Researcher: The target is a response regulator transcription factor from a Terasakiella species, or possibly one domain of that protein: MIRPRILIVEDTQSIRMMAASIVETLGGKVVGVANDGIEAEEKFLKHKPDLTLLDIEMPNRNGIDTLSTLLNIQGDAKIVMLTAVGDISVAERCIRLGACGYLMKDFQSPEFKDGLKQLLDTA

The starting design is a 66-residue minibinder: PETELEIIQELLNDFFTAWERVERRVRRRGGRRSDADQRLLALMEAIGEDLYALFREILAREEAAQ

In silico complex, binder last:
């Protein structure tokens, strides 16, 4: 199986690198990282990833705006939202707007790892 | 026996968790950062980048050995 190519969009560097390490361990290839929506657009166009992990909560430009931007570029883009505990209603709104799923930012949980593995296998 | 990959994954996990705690505390101060906070964050960033690079080297070696 060809390694799915993953873009990670998250403004907190430690969280970006933690997510990247899990993606790589599970067989994905991190082709780019971005710390805001502007960089996300640039990296998305440059790398044309198979799957984008997008944090809902970014301080300067929120993930919903970034989601809309990326879907305007590619309407069938596979974008999975990363959400904190308590943001389920926002994550569900993102699904209605076109995100293909969401994962809780509980990186050590079996739910996160299993969910990410399934997304990587279907990407 | 505990593998090299398992060891580095545990270290990444512990370090990145601690790093996130520091980032979160500095953010909660509303942008007021002491010189010590700035130096701590810069050091954690440098260490984190080095640890991640080492993780990738170990992962590649383990995958090649299989």
């Amino acid at each position: 199986m060809i390694r799915p190519r993953i873009l990670i969009v998250e403004d907190t560097q430690s969280i970006r690198m933690m997510a990247a390490s899990i993606v790589e361990t599970l067989g994905g290839k991190v082709v780019g990282v971005a710390n805001d929506g502007i960089e996300a657009e640039e990296k998305f166009l440059k790398h044309k990833p198979d799957l984008t992990l997008l944090d809902i909560e970014m301080p300067n430009r929120n993930g919903i705006d970034t989601l809309s931007t990326l879907l305007n570029i590619q309407g069938d883009a596979k974008i999975v939202m990363l959400t904190a505990v308590g943001d389920i209603s926002v994550a569900e709104r993102c699904i209605r707007l076109g995100a293909c799923g969401y994962l809780m930012k509980d990186f050590q949980s079996p739910e996160f790892k299993d969910g990410l593995k399934q997304l990587l296998d279907t990407a | 026996p505990e593998t090299e990959l398992e060891i580095i994954q545990e270290l990444l996990n512990d370090f990145f968790t601690a790093w996130e705690r520091v980032e979160r505390r500095v953010r909660r101060r509303g942008g007021r950062r002491s010189d010590a906070d700035q130096r701590l964050l810069a050091l954690m960033e440098a260490i984190g980048e080095d640890l991640y690079a080492l993780f990738r080297e170990i992962l590649a070696r383990e995958e090649a050995a299989q």

Where do they meet?

Modeller: Mainly along the target's stretch from T12 to T25, most of it helical. Polar T12, Q13 and S14 lie at one end, hydrophobic M17 and M18 in the middle, and S21, E24 and T25 at the other, with Q108 on a nearby loop. The binder covers the middle with F16 and W19 from its first helix and Y52 from its second. All structures and binding effects here are computed predictions, not experimental results.

Researcher: Each step mutates the best binder so far, the parent sequence. What does W to N at position 19 do?

Modeller: It ranks lower. The tryptophan rests against target Q13, S14 and M17, and with asparagine the binder cannot be placed reliably. A small polar side chain probably makes poor cover for this surface. W19 stays.

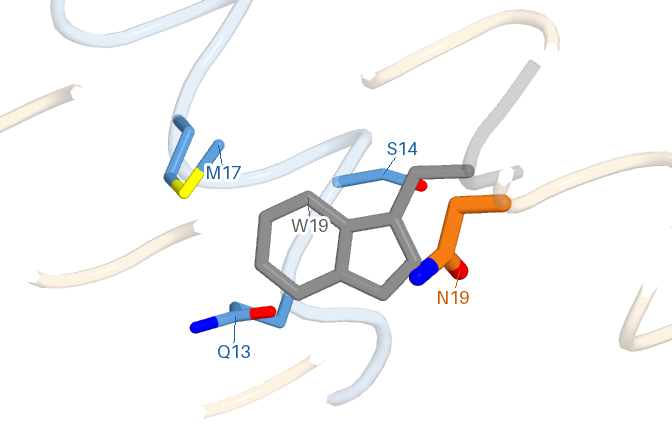
W to N at position 19, with the old side chain gray, the new one orange, and target Q13, S14 and M17 blue. Only one of the repeated predictions is pictured each time, with dashes for its possible hydrogen bonds; a bond that most other predictions lack is treated as absent in the text.

Researcher: And E to S at position 23, a turn further along?

Modeller: Predicted affinity is lower. Glutamate lies against target T12 and hydrogen bonds to S14, whereas serine makes no lasting contact, presumably because it is too short. Binder F16 gains contact with target S14, but binder E49 loses its hydrogen bond to target Q13. The mutation is dropped.

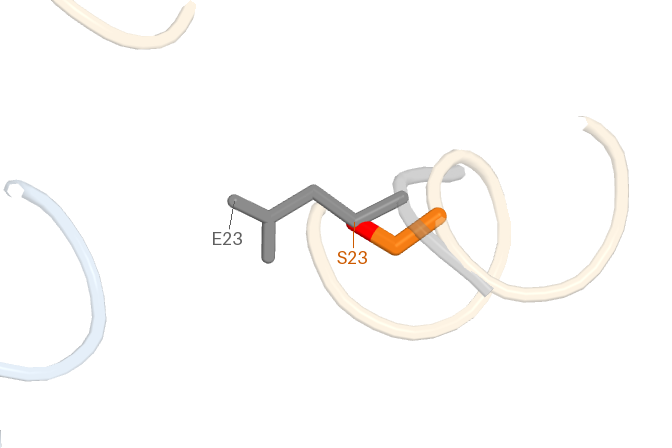
E to S at position 23, with the old binder laid onto the new pose and no target residue close enough to draw.

Researcher: What about E to R at position 63?

Modeller: That is a predicted gain, and it enters the parent sequence. The glutamate, late in the second helix, has no stable contact, while arginine hydrogen bonds to the backbone of target E24. That bond, and perhaps a better charge match with E24, seems to outweigh both the nearness of the target's positive R3 and the loss of binder E49's bond to target Q13.

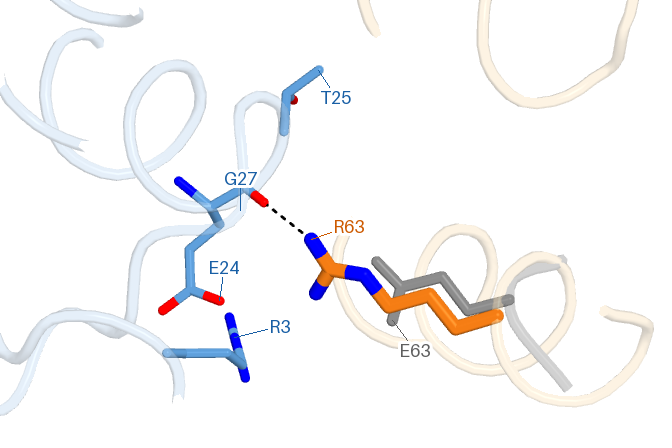
E to R at position 63, with target R3, E24, T25 and G27.

Researcher: How does E to W at position 23 fare?

Modeller: It scores far below the parent sequence. Here the glutamate touches target T12 and hydrogen bonds to the S14 side chain and the backbone of Q13 and S14. Tryptophan leaves the binding arrangement uncertain. A carboxylate suits the exposed backbone amides at the start of a helix, and a bulky indole probably cannot substitute.

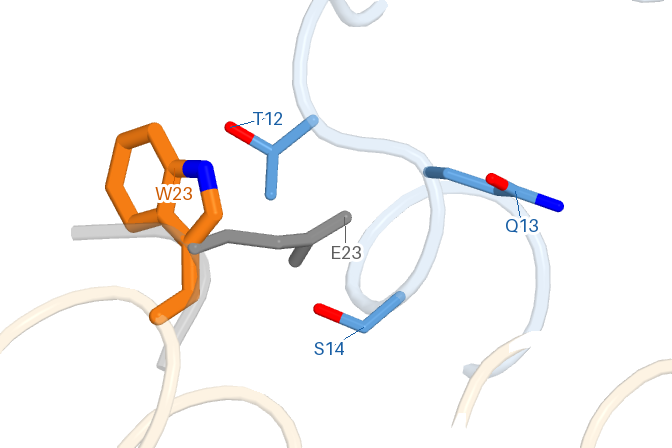
E to W at position 23, with target T12, Q13 and S14.

Researcher: Suppose we combine L to P at position 12, E to N at position 23 and R to Q at position 27.

Modeller: The predicted loss is large, and no dependable complex emerges. In the parent sequence, L12 grazes target M18 and S21, E23 holds the start of the target helix, and R27 hydrogen bonds to target T12. Proline may distort the binder's helix and the shorter polar residues may fall short of their partners, but these effects cannot be separated.

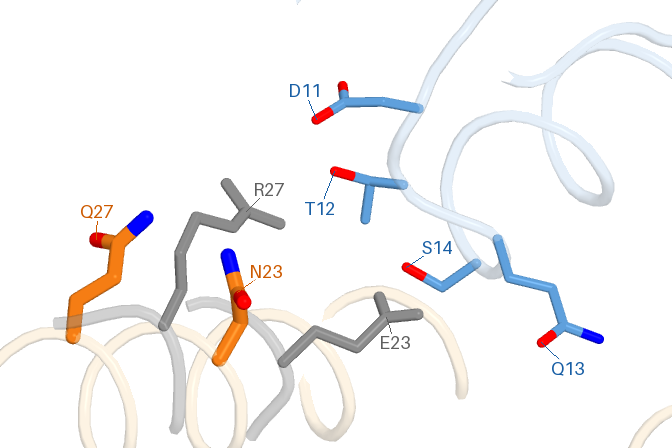
E to N at position 23 and R to Q at position 27, laid onto the earlier pose, with target D11, T12, Q13 and S14.

Researcher: What happens with N to F at position 13?

Modeller: It ranks higher and is carried forward. Asparagine contacts target M18 and Q108, hydrogen bonding to the latter. Phenylalanine gives up that bond, keeps both neighbours and also reaches target F107. This patch between helix and loop appears to favor a hydrophobic side chain.

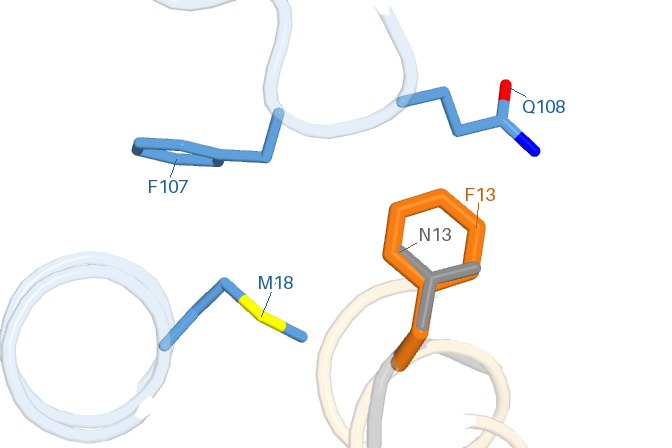
N to F at position 13, with target M18, F107 and Q108.

Researcher: Now take F to Y at position 16, T to D at position 17 and E to Q at position 45.

Modeller: Together they score below the parent sequence. Tyrosine keeps the ring against target M17 and M18, aspartate brushes M18 where threonine has no regular contact, and glutamine stays against target Q13 without glutamate's hydrogen bond. Binder F13 gains contact with target I22, and binder R63 a bond to the target's T25 backbone. Added polarity beside the methionines may be the cost, though this step isolates nothing.

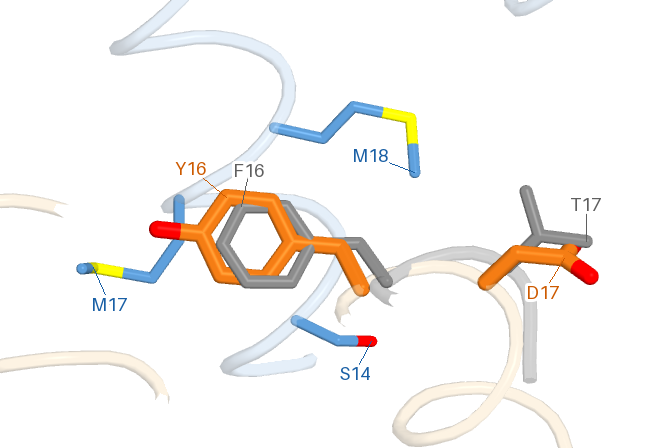
F to Y at position 16 and T to D at position 17, with target S14, M17 and M18.

Researcher: And F to Y at position 55, on the second helix?

Modeller: That gives a predicted loss. Phenylalanine lies across target S21 and E24. Tyrosine keeps S21 and hydrogen bonds to target T25, while binder Y52 picks up the E24 contact. However, binder Q9 loses its own bond to T25, so the hydroxyl may simply displace an existing partner.

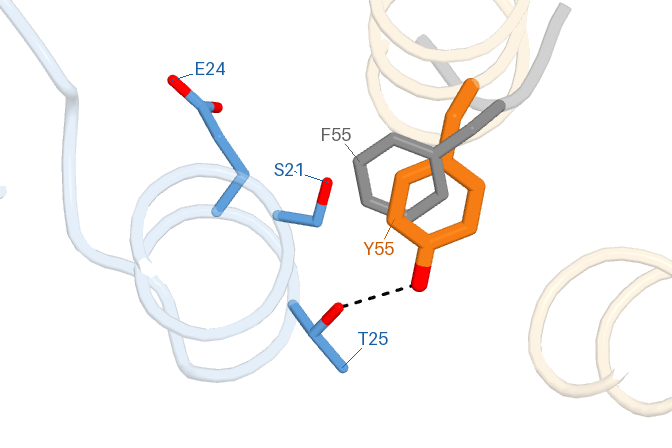
F to Y at position 55, with target S21, E24 and T25.

Researcher: What if F to Y at position 55 comes with Q to K at position 9 and Y to K at position 52?

Modeller: Predicted affinity is much lower, and the binder's placement becomes unreliable. The mutations remove the glutamine that bonds to target T25 and the ring covering target M17, A20 and S21. Since the mutation at 55 alone costs less, the lysines probably add to the damage, in unknown shares.

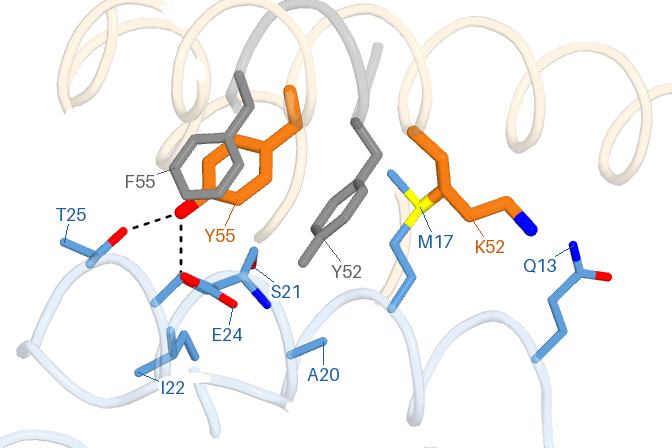
F to Y at position 55 and Y to K at position 52, with target Q13, M17, A20, S21, I22, E24 and T25.

Researcher: How about F to R at position 55, R to M at position 56 and R to Y at position 63?

Modeller: This variant ranks far lower. Arginine at 55 trades the ring's contacts with target S21 and E24 for a hydrogen bond to T25. Methionine at 56 still touches target E24 but loses the salt bridge. Tyrosine at 63 keeps the bond to the E24 backbone and leans on target R3. Binder L59 gains contact with target T25, while binder E20 loses its backbone bond to target S14. Poorer packing and charge pairing around E24 are plausible causes.

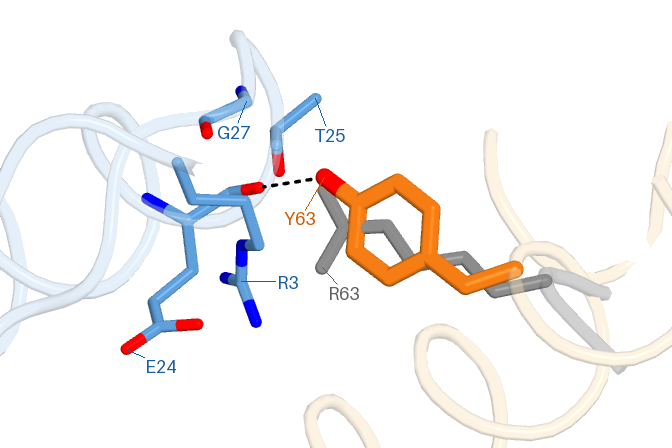
R to Y at position 63, with target R3, E24, T25 and G27.

Researcher: What does A to S at position 42 do?

Modeller: It ranks about level, so the parent sequence stands. Neither side chain at this second-helix position engages the target consistently. Elsewhere, binder R63 gains a bond to the target's T25 backbone, and binder E20 loses its backbone bond to target S14.

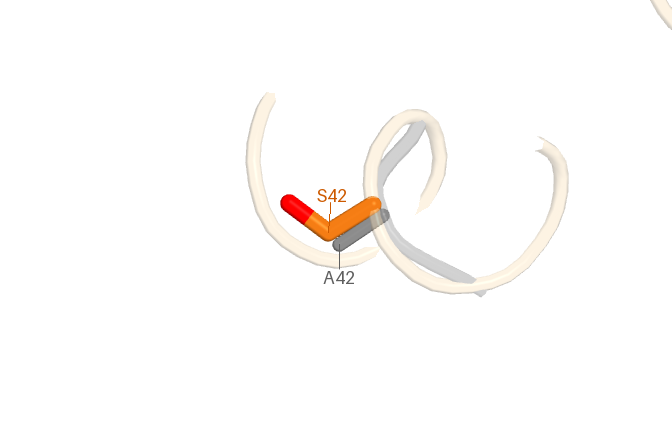
A to S at position 42, with no target residue near enough to draw.

Researcher: And E to S at position 23, in the current parent sequence?

Modeller: This time the predicted loss is large. Glutamate's hydrogen bonds to the side chain and backbone of target S14 disappear, and serine offers nothing lasting in return. Binder E20's backbone bond to S14 also goes, suggesting that this end of the interface loosens.

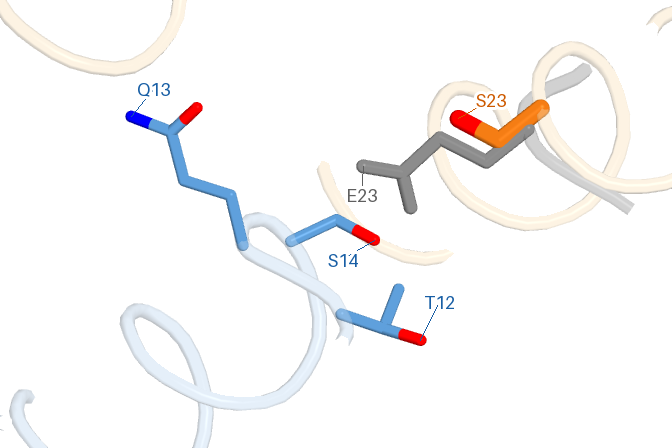
E to S at position 23, with target T12, Q13 and S14.

Researcher: Consider F to L at position 13, W to L at position 19 and E to N at position 20.

Modeller: That scores above the parent sequence, and all three are kept. Leucine at 13 retains target M18 and Q108 and exchanges F107 for I22. Leucine at 19 touches only target S14, giving up Q13 and M17. Asparagine at 20 hydrogen bonds to S14, replacing glutamate's backbone bond and its contact with target I15.

Along the same helix, binder Q9 now bonds to target S21, binder L12 settles against S21, and binder D14 bonds to target Q108. Smaller side chains may let the helix seat better, but no single mutation can take the credit.

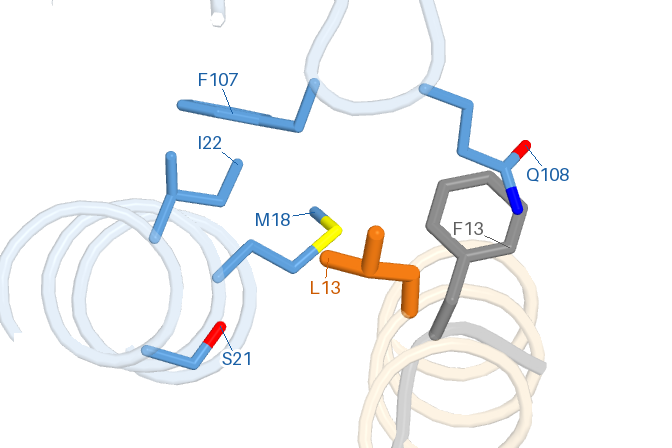
F to L at position 13, with target M18, S21, I22, F107 and Q108.

Researcher: What follows from L to F at position 13, L to A at position 19 and E to D at position 45?

Modeller: Predicted affinity is far lower. Phenylalanine loses target I22, alanine only skims target S14, and aspartate preserves glutamate's contacts with target Q13. The binder also loses Q9's bond to target S21, D14's bond to target Q108 and E23's contact with target T12. Alanine may be too small at 19, although the other mutations cloud that inference.

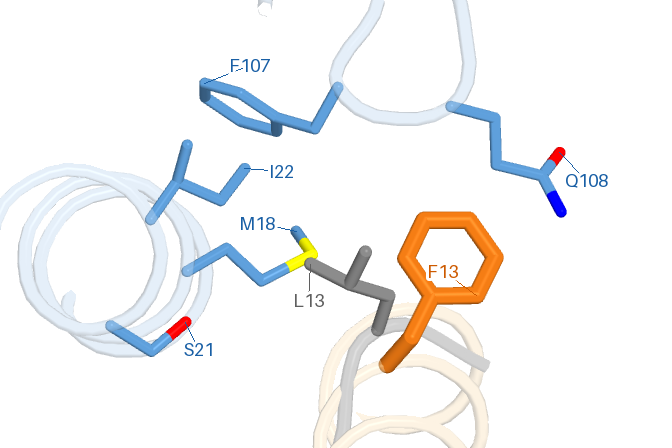
L to F at position 13, with target M18, S21, I22, F107 and Q108.

Researcher: And L to F at position 13 with F to Y at position 16 and T to D at position 17?

Modeller: The combination ranks far lower. Position 13 keeps its partners, but tyrosine loses target S14, and aspartate loses threonine's faint contact with target Q108. Binder R56 gains a salt bridge to target E24, while binder Q9 and L12 release target S21 and binder D14 releases Q108. The first helix seems to fit less well.

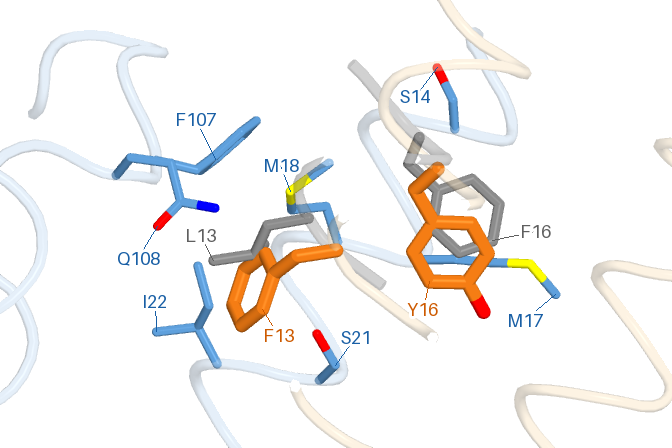
L to F at position 13 and F to Y at position 16, with target S14, M17, M18, S21, I22, F107 and Q108.

Researcher: What if L to F at position 13 and T to D at position 17 come with E to Q at position 45 instead?

Modeller: It is a predicted loss, though a smaller one. Positions 13 and 45 keep their target partners. Aspartate again grazes target M18 but not Q108, and binder D14 loses its bond to Q108. Every variant with aspartate at 17 ranks lower, so charge may be unwelcome there, but it never appears alone.

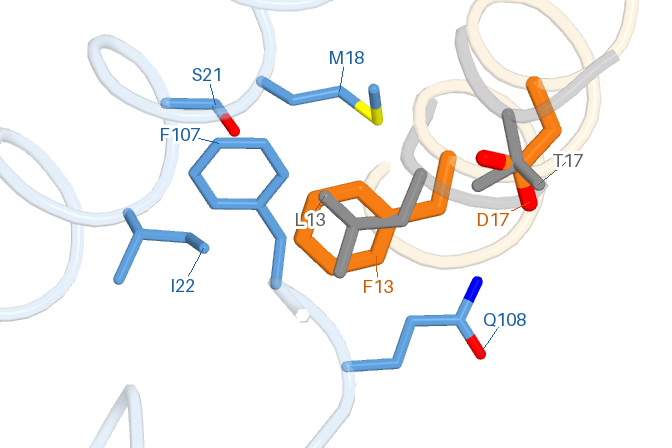
L to F at position 13 and T to D at position 17, with target M18, S21, I22, F107 and Q108.

Researcher: How does F to M at position 55 compare?

Modeller: It scores below the parent sequence. Methionine meets target S21 and E24 just as phenylalanine does, so the local contacts do not explain it. Binder R56 gains its salt bridge to E24, but binder Q9 and L12 lose target S21, and binder D14 loses target Q108. A rigid ring may support the overall fit better.

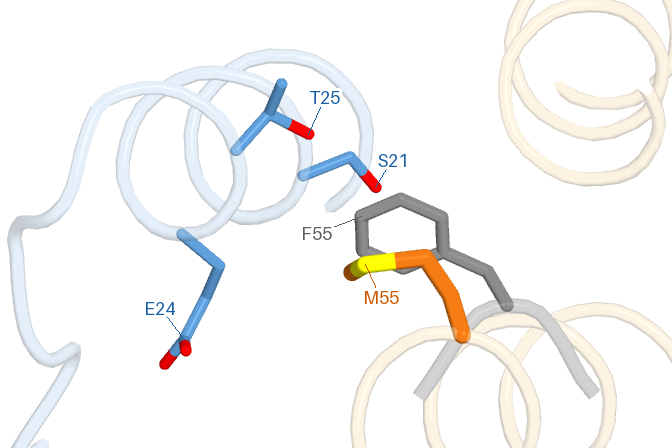
F to M at position 55, with target S21, E24 and T25.

Researcher: And F to Y at position 16 by itself?

Modeller: Predicted affinity is lower. Both rings contact target S14, M17 and M18. Binder R56 gains the salt bridge to target E24 and binder R63 a bond to the target's T25 backbone, yet the same first-helix contacts with target S21 and Q108 vanish. As the hydroxyl is the only change, it is probably hard to accommodate beside the methionines.

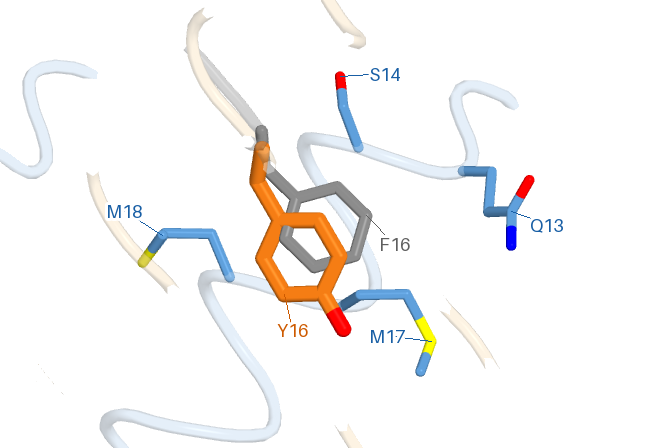
F to Y at position 16, with target Q13, S14, M17 and M18.

Researcher: What about E to Y at position 23?

Modeller: That brings a large predicted loss. Tyrosine still touches target T12 but loses the contact with S14 and all of glutamate's hydrogen bonds to target Q13 and S14. Bulk apparently cannot replace that polar network.

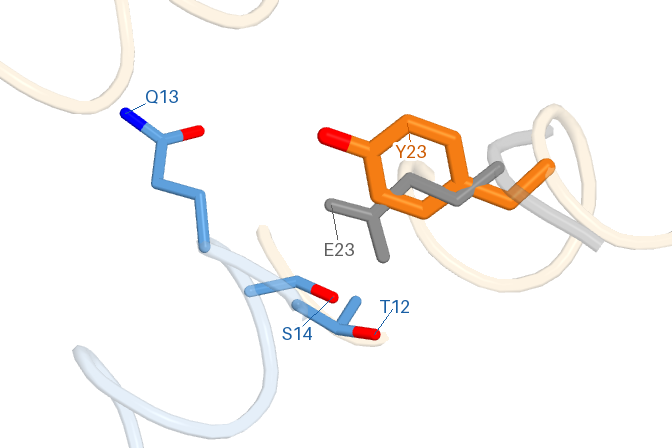
E to Y at position 23, with target T12, Q13 and S14.

Researcher: Which design ranks highest overall?

Modeller: The one carrying N to L at position 13, W to L at position 19, E to N at position 20 and E to R at position 63: PETELEIIQELLLDFFTALNRVERRVRRRGGRRSDADQRLLALMEAIGEDLYALFREILARERAAQ

It scores far above the starting design, and its interface is predicted with confidence.

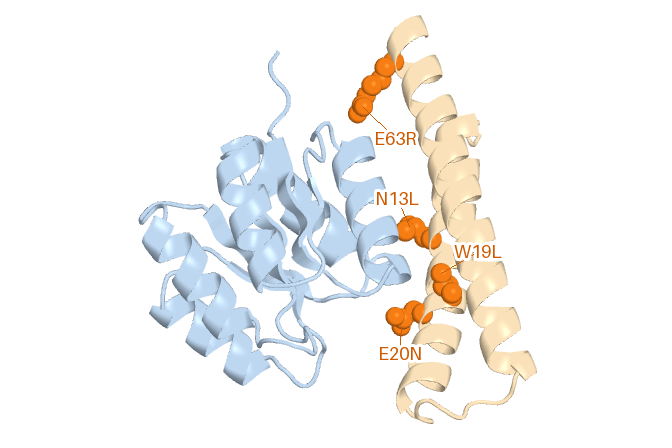
The whole final complex, with the target pale blue, the binder pale orange and side chains that differ from the start as orange spheres.

Researcher: So what does this target want from a binder?

Modeller: At the start of the target helix, the predictions favor hydrogen bonding, above all from binder E23, supported by N20 and R27. Over the target's methionines and their neighbours, they favor hydrophobic cover from binder L13, F16, Y52 and F55. The leucines at 13 and 19 and the asparagine at 20 are supported only as a set. At the edges, binder Q9 bonds to target S21 and T25, binder D14 to target Q108, and binder E45 and E49 to target Q13. Arginine is favored at 63, where it forms a salt bridge with target E24 in the final complex.

The predictions argue against replacing glutamate at 23, adding a hydroxyl at 16 or 55, swapping the ring at 55 for methionine, or putting asparagine at 19. Less certainly, because they appear only in combinations, they also disfavor proline at 12, alanine at 19 and new charges at 9, 17, 52 or 55.